The target is MsrB, a bacterial peptide methionine sulfoxide reductase, an enzyme that repairs oxidized methionine in proteins. Its sequence: MDDKKTADDLKARLSPLEYEVTQCSATEPPFRNAFWNHHESGIYVDVVSGEPLFSSTHKFDSGTGWPSFIQPIEPANVTEHADDAYGMRRTEVRSTGADSHLGHVFPDGPGPTGLRYCINSASLRFVPVSKLAEEGYGKYAALFETSK

The binder is a helical minibinder of 93 residues, which starts as: SLRKEFNKLFPYFYEYMRIESSKNGEIRRLFKEYKEMTGEESREFKEIFEEKFIEAMEEALKKRPLSQKERLKIAIKVGLKALKEFLKERRKR

Structure prediction before any mutation:
């Protein structure tokens, strides 16, 4: 874990909500966040590190008030942790590189994974398809190619 | 604050209904209708639920401190009542 200087840098770079979510595990308001009903094609990266986390191709409308995904874009870029708060077991999801709190994963998803990654928008930055190459995410352009 | 706590508890309400749907026919029907709501209807329900949760919590906390389990029980009770009332009005359309 980085020292006090790293925390000061994050407070200078991040909005208060981004800091509270990623560093303090706060949960942003449902239905009042950037991506709960966002449908543009692209990828979602960690707001702290820029590591790629989710793709719009895995996003679905869950009705919960937060953005939801059936899987991470790179399985190695997320970690899972037990969360027994309120006497109910949930699985917290964090980013591997930045160790940002992202949200939780549930076994009630609609796709072949059976999973629903319920993620705080404040932990994410969106990179549209048109900007993937210029921002260094060109390897993900193939996700948006139509083979048929 | 109670609004921040509501944000944390709202996903637990959804999970409660999902789990209980296999065991309780009334909750199964409520959950089915809940999932059929538009995003705007879901947002409207959330605002009603939040307001009622805060009222119930403020009243209960005047009397004594509450454990996390007790807080969740309040959220579940308030949420189910609010959802039943919301869906009743939705069906009248």
């Amino acid at each position: 874990m980085d020292d006090k200087k790293t925390a000061d840098d994050l407070k200078a770079r991040l909005s208060p909500l981004e800091y509270e979510v990623t560093q303090c595990s706060a949960t942003e308001p449902p239905f009042r966040n950037a991506f709960w009903n966002h449908h543009e094609s692209g990828i979602y990266v960690d707001v702290v590190s820029g590591e790629p986390l989710f793709s719009s191709t895995h996003k679905f409308d869950s009705g919960t008030g937060w953005p939801s995904f059936i899987q991470p874009i790179e399985p190695a870029n997320v970690t899972e942790h037990a969360d027994d708060a309120y006497g109910m077991r949930r699985t917290e999801v964090r980013s591997t590189g930045a160790d940002s709190h992202l949200g939780h994963v549930f076994p009630d998803g609609p796709g072949p994974t059976g999973l629903r990654y319920c993620i705080n928008s404040a932990s994410l930055r969106f990179v549209p398809v048109s900007k993937l190459a210029e921002e260094g995410y060109g390897k993900y352009a193939a996700l948006f190619e139509t083979s048929k | 604050s109670l609004r921040k706590e509501f944000n944390k508890l709202f996903p637990y309400f959804y999970e409660y209904m999902r789990i209980e749907s296999s065991k309780n026919g009334e909750i199964r029907r409520l959950f089915k209708e809940y999932k059929e709501m538009t995003g705007e209807e879901s947002r409207e329900f959330k605002e009603i639920f939040e307001e009622k949760f805060i009222e119930a919590m403020e009243e209960a906390l005047k009397k004594r401190p509450l454990s996390q389990k007790e807080r969740l029980k309040i959220a579940i009770k308030v949420g189910l009542k609010a959802l039943k009332e919301f869906l009743k009005e939705r069906r009248k359309r």

The site on MsrB consists mostly of loops, which present Pro30, Phe31, Trp66, Tyr86 and Met88 along with the charged Arg32 and Asp108. Strands contribute Arg90, Phe106 and Arg116. All structures and effects on binding described here are computed, not measured. Each mutant is made from the best binder so far, the template, and compared with it.

What happens when Leu9, in helix 1, is changed to Arg?

Prediction: The mutation is expected to reduce affinity sharply. Leu9 rests against the target's Tyr86, and the mutant has no reliably modelled pose. A charged side chain is probably a poor substitute in this hydrophobic contact.

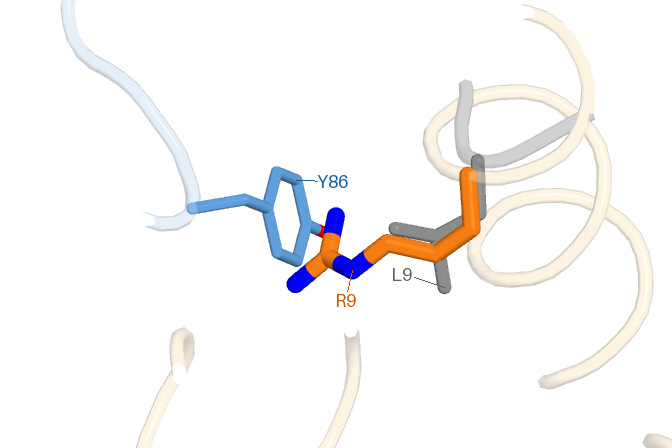
Leu9 to Arg beside the target's Tyr86, overlaid on the template's pose, with the old side chain gray, the new one orange and target residues blue. Throughout, dashed lines are the polar contacts of just the one model drawn; the description keeps to bonds found in a majority of the models.

How do Pro11 to Phe in helix 1 and Tyr34 to His in helix 2 fare together?

Prediction: The pair is predicted to be strongly deleterious. Pro11 lies against the target's Trp66, while Tyr34 only grazes the target's Gly63. The mutant cannot be placed with confidence. Phenylalanine may be too large for the proline's space, but neither mutation is tested alone.

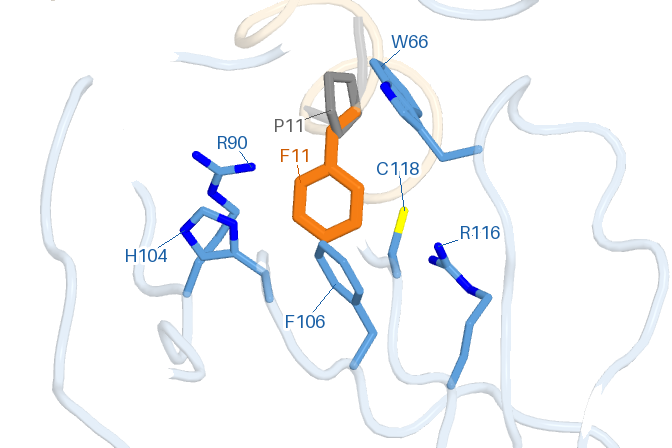
Pro11 to Phe, overlaid on the template's pose, with target residues including Trp66, His104 and Phe106.

What is the effect of Ser42 to Phe, in helix 3?

Prediction: A large loss of affinity is expected. The small serine sits against the target's Phe31, and no dependable pose emerges with phenylalanine. A rigid ring may crowd this spot.

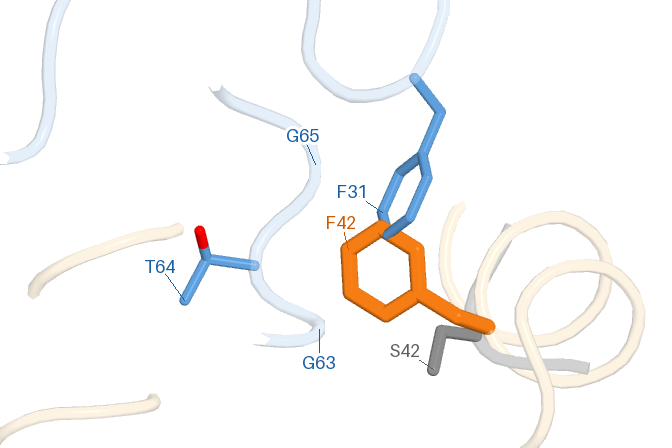
Ser42 to Phe, overlaid on the template's pose, near the target's Phe31, Gly63 and Thr64.

What about Phe10 to Tyr in helix 1, with Glu47 to Asp in helix 3?

Prediction: This mutant is expected to enhance affinity, and it becomes the template. Tyr10 keeps the phenylalanine's contacts with the target's Pro30, Phe31 and Trp66, a cluster of rings suited to an aromatic partner. Glu47 has no stable contact, whereas the shorter Asp47 forms a salt bridge with the target's Arg32. That bridge could explain the gain, though the added hydroxyl may also contribute.

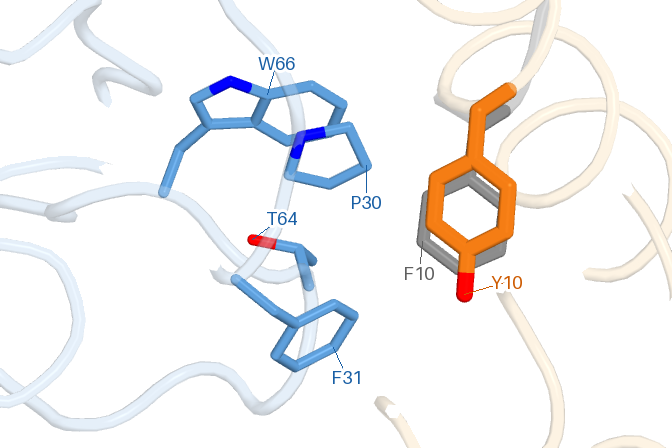
Phe10 to Tyr among the target's Pro30, Phe31, Thr64 and Trp66.

How does the binder respond to Ser42 to Ile?

Prediction: The mutation is predicted to be highly deleterious. Isoleucine still touches the target's Phe31. Elsewhere, the target's Arg116 gains a salt bridge with the binder's Glu15 but also comes close to the binder's like-charged Arg18. The branched side chain may shift how the binder sits, although these contacts do not clearly explain so large a loss.

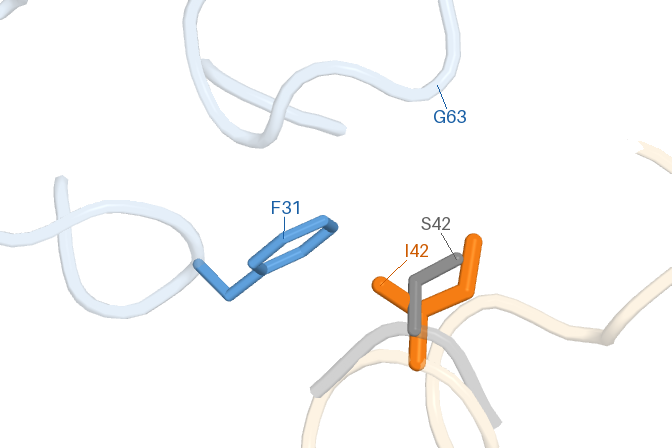
Ser42 to Ile beside the target's Phe31 and Gly63.

What follows from Glu5 to Leu and Lys8 to Gln, both in helix 1?

Prediction: Together they are expected to reduce affinity greatly. In the template, Glu5 hydrogen bonds to the target's Tyr86, and Lys8 to the backbone of the target's Ser25. The mutant's placement is uncertain. Leucine cannot make the first bond and glutamine may be too short for the second, so either could be responsible.

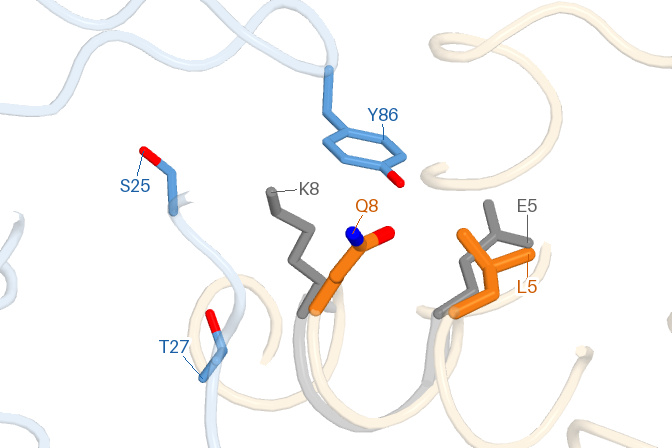
Lys8 to Gln and Glu5 to Leu, overlaid on the template's pose, with the target's Ser25, Thr27 and Tyr86.

What if helix 1 takes Tyr10 to Lys and Tyr12 to Gln?

Prediction: A strongly deleterious effect is predicted. Tyr10 lies on the target's Pro30, Phe31 and Trp66. Tyr12 meets the target's Tyr86, Met88 and Arg90, hydrogen bonding to that arginine and to the backbone of Ala85. With both rings replaced by flexible polar chains, no convincing pose remains, plausibly because too much hydrophobic packing is lost.

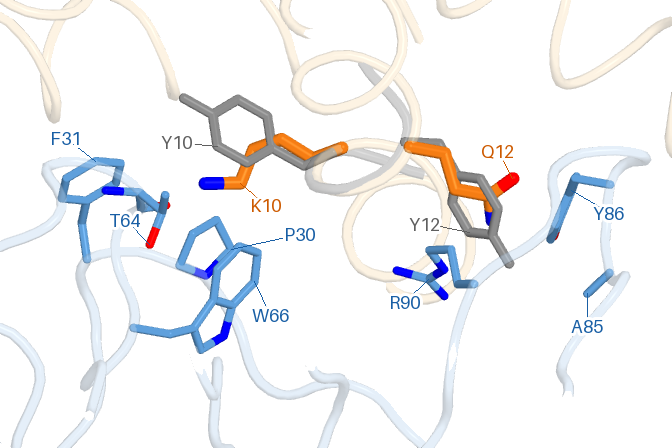
Tyr12 to Gln and Tyr10 to Lys, overlaid on the template's pose, with target residues including Phe31, Trp66, Tyr86 and Arg90.

What does Tyr16 to Met, in helix 1, do?

Prediction: Affinity is expected to fall steeply. Tyr16 has no consistent contact with the target, yet the mutant lacks a reliable pose. Interface contacts do not explain this; the ring may support the binder's own fold.

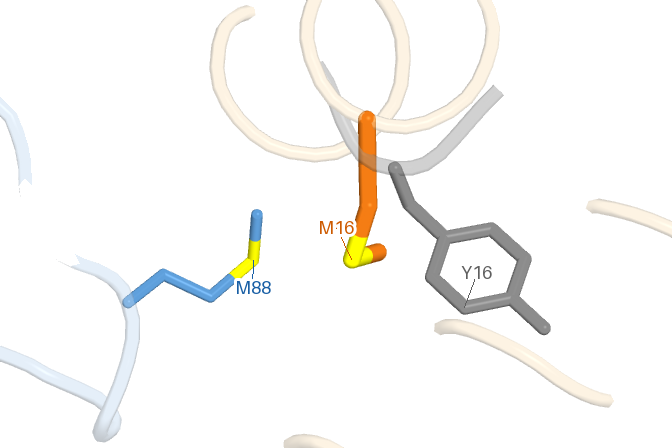
Tyr16 to Met, overlaid on the template's pose, with the target's Met88.

How do Lys69 to Met and Leu72 to Ala, in helix 4, affect binding?

Prediction: They are predicted to be deleterious. Lys69 only brushes the target's Tyr86 and Gly87, and Met69 settles against that glycine. Leu72 spans the target's Tyr86 and Met88, but alanine reaches only the tyrosine. Among other shifts, the binder's Asn7 loses contact with the target's Glu28, and Tyr12 loses its bond to the target's backbone. Thinner packing at position 72 is a plausible cause, though it is not isolated.

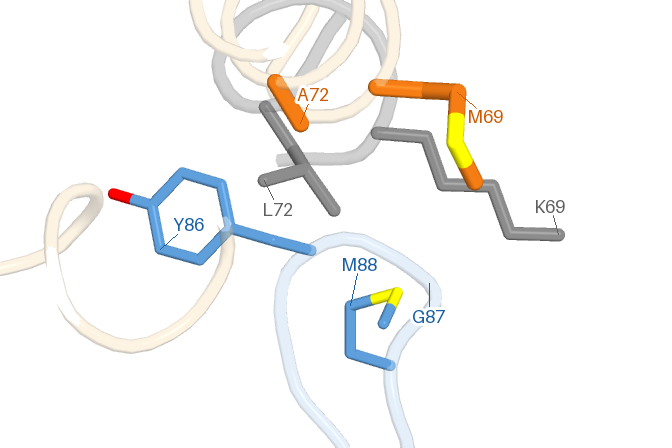
Leu72 to Ala and Lys69 to Met beside the target's Tyr86, Gly87 and Met88.

What comes of Asn7 to Tyr in helix 1, with Lys46 to Ser in helix 3?

Prediction: The pair is expected to enhance affinity greatly, and both mutations join the template. Asn7 touches the target's Thr27, Glu28 and Pro29, and Tyr7 extends this to Pro30. Ser46 gives up the lysine's contact with that proline but still meets the target's Phe31, and it removes a positive charge near the target's Arg32. The binder's Arg43 also gains a hydrogen bond to the backbone of the target's Phe31. Aromatic packing against proline and reduced repulsion may both help.

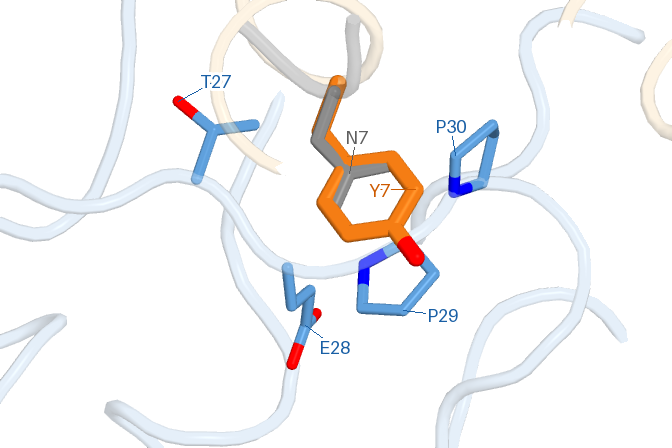
Asn7 to Tyr along the target's Thr27, Glu28, Pro29 and Pro30.

What is the result of Lys4 to Asn in helix 1, combined with Ser46 to Met?

Prediction: This mutant is expected to reduce affinity substantially. Lys4 forms a salt bridge with the target's Glu20, while Asn4 finds no steady partner. Met46 touches the target's Pro30 as well as Phe31, so extra contact does not ensure a gain. The lost bridge, the added bulk or both may be the cause.

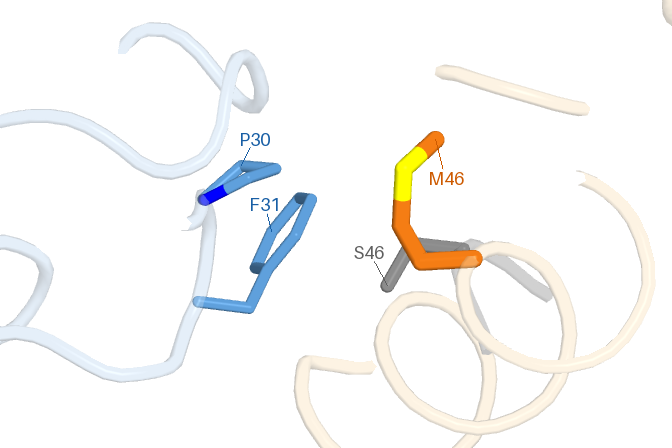
Ser46 to Met beside the target's Pro30 and Phe31.

How does Leu9 to Tyr compare with the template?

Prediction: It is predicted to be severely deleterious. Tyr9 still contacts the target's Tyr86, but the binder's Glu5 loses its hydrogen bond to that residue. The binder's Tyr12 also loses its bond to the target's Ala85, and Glu15 its contact with the target's Met88. Like arginine, tyrosine is longer and more polar than leucine, and it may displace the binder from this loop.

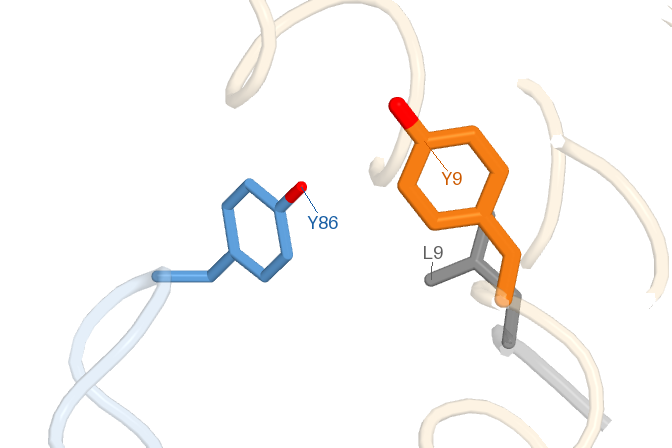
Leu9 to Tyr next to the target's Tyr86.

What about Arg43 to Ala in helix 3, together with Gln68 to Val in helix 4?

Prediction: Much lower affinity is expected. Arg43 hydrogen bonds to the target's backbone at Phe31, and Gln68 does so at Tyr86. The replacements still touch those residues, but their nonpolar side chains cannot form the bonds. Ala43 also falls short of the target's Arg32, and the binder's Glu5 loses its hydrogen bond. These polar links probably help position the binder, though their separate roles are unresolved.

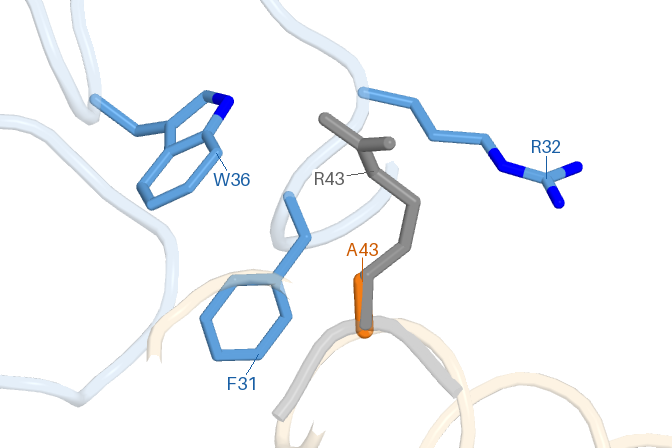
Arg43 to Ala with the target's Phe31, Arg32 and Trp36.

What happens with Ser42 to Lys?

Prediction: The mutation is predicted to be neutral, so the template keeps serine. Lysine retains contact with the target's Phe31 and adds Gly63, while the binder's Glu15 loses touch with the target's Met88. A flexible, unbranched chain may fit where phenylalanine and isoleucine do not, although those were tried on earlier templates.

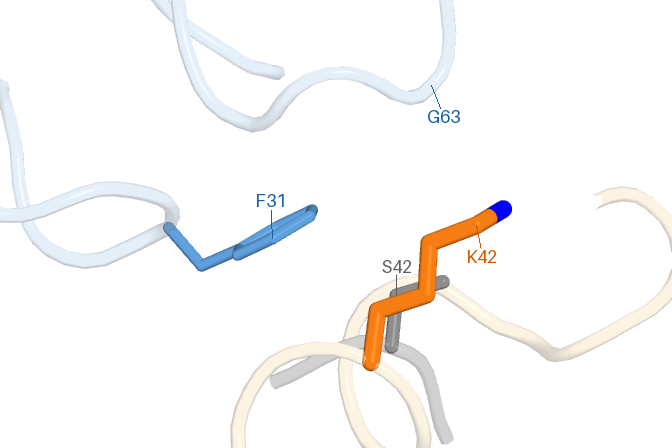
Ser42 to Lys beside the target's Phe31 and Gly63.

What is the effect of Tyr12 to Met?

Prediction: This mutation is predicted to be beneficial and is carried forward. Methionine gives up the tyrosine's hydrogen bonds to the target's Ala85 and Arg90 but nestles against Ala85, Tyr86, Met88 and Arg90. The binder's Arg18 also gains contact with the target's Pro107. A pliable hydrophobic fit seems to matter more here than those bonds.

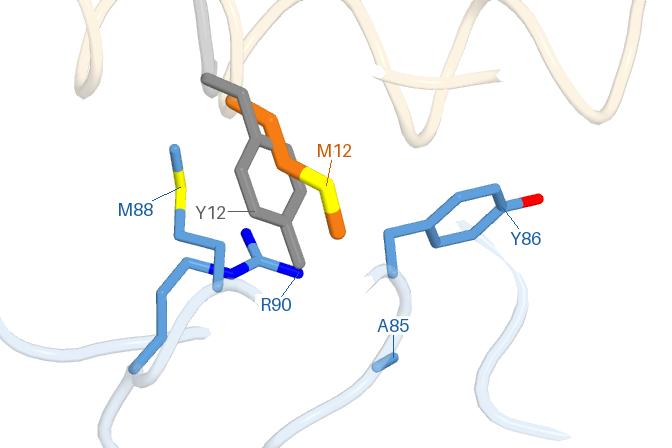
Tyr12 to Met among the target's Ala85, Tyr86, Met88 and Arg90.

The best design overall carries Asn7 to Tyr, Phe10 to Tyr, Tyr12 to Met, Lys46 to Ser and Glu47 to Asp. Its interface is modelled with confidence, and it is predicted to bind far better than the starting design. Its sequence: SLRKEFYKLYPMFYEYMRIESSKNGEIRRLFKEYKEMTGEESREFSDIFEEKFIEAMEEALKKRPLSQKERLKIAIKVGLKALKEFLKERRKR

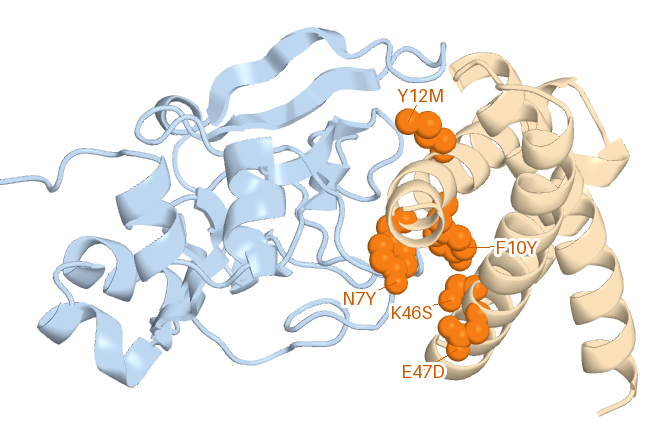
The final complex, with the target pale blue, the binder pale orange and the side chains that differ from the start as orange spheres.

Against MsrB, the predictions favor a binder whose helix 1 supplies most of the packing. This means aromatic residues at positions 7 and 10 around the target's Pro30, a compact Pro11 against the target's Trp66, and Leu9 and a flexible, hydrophobic Met12 against the target's Tyr86 loop, supported by Leu72 from helix 4. Near the target's Arg32, they favor a small, uncharged residue at binder position 46 and aspartate at 47. They also favor keeping the binder's polar links through Lys4, Glu5, Arg43 and Gln68. Many of these preferences rest on paired mutations and remain tentative. The clearest things to avoid are arginine or tyrosine at position 9, phenylalanine or isoleucine at 42, and methionine in place of Tyr16, even though that residue makes no steady contact with the target.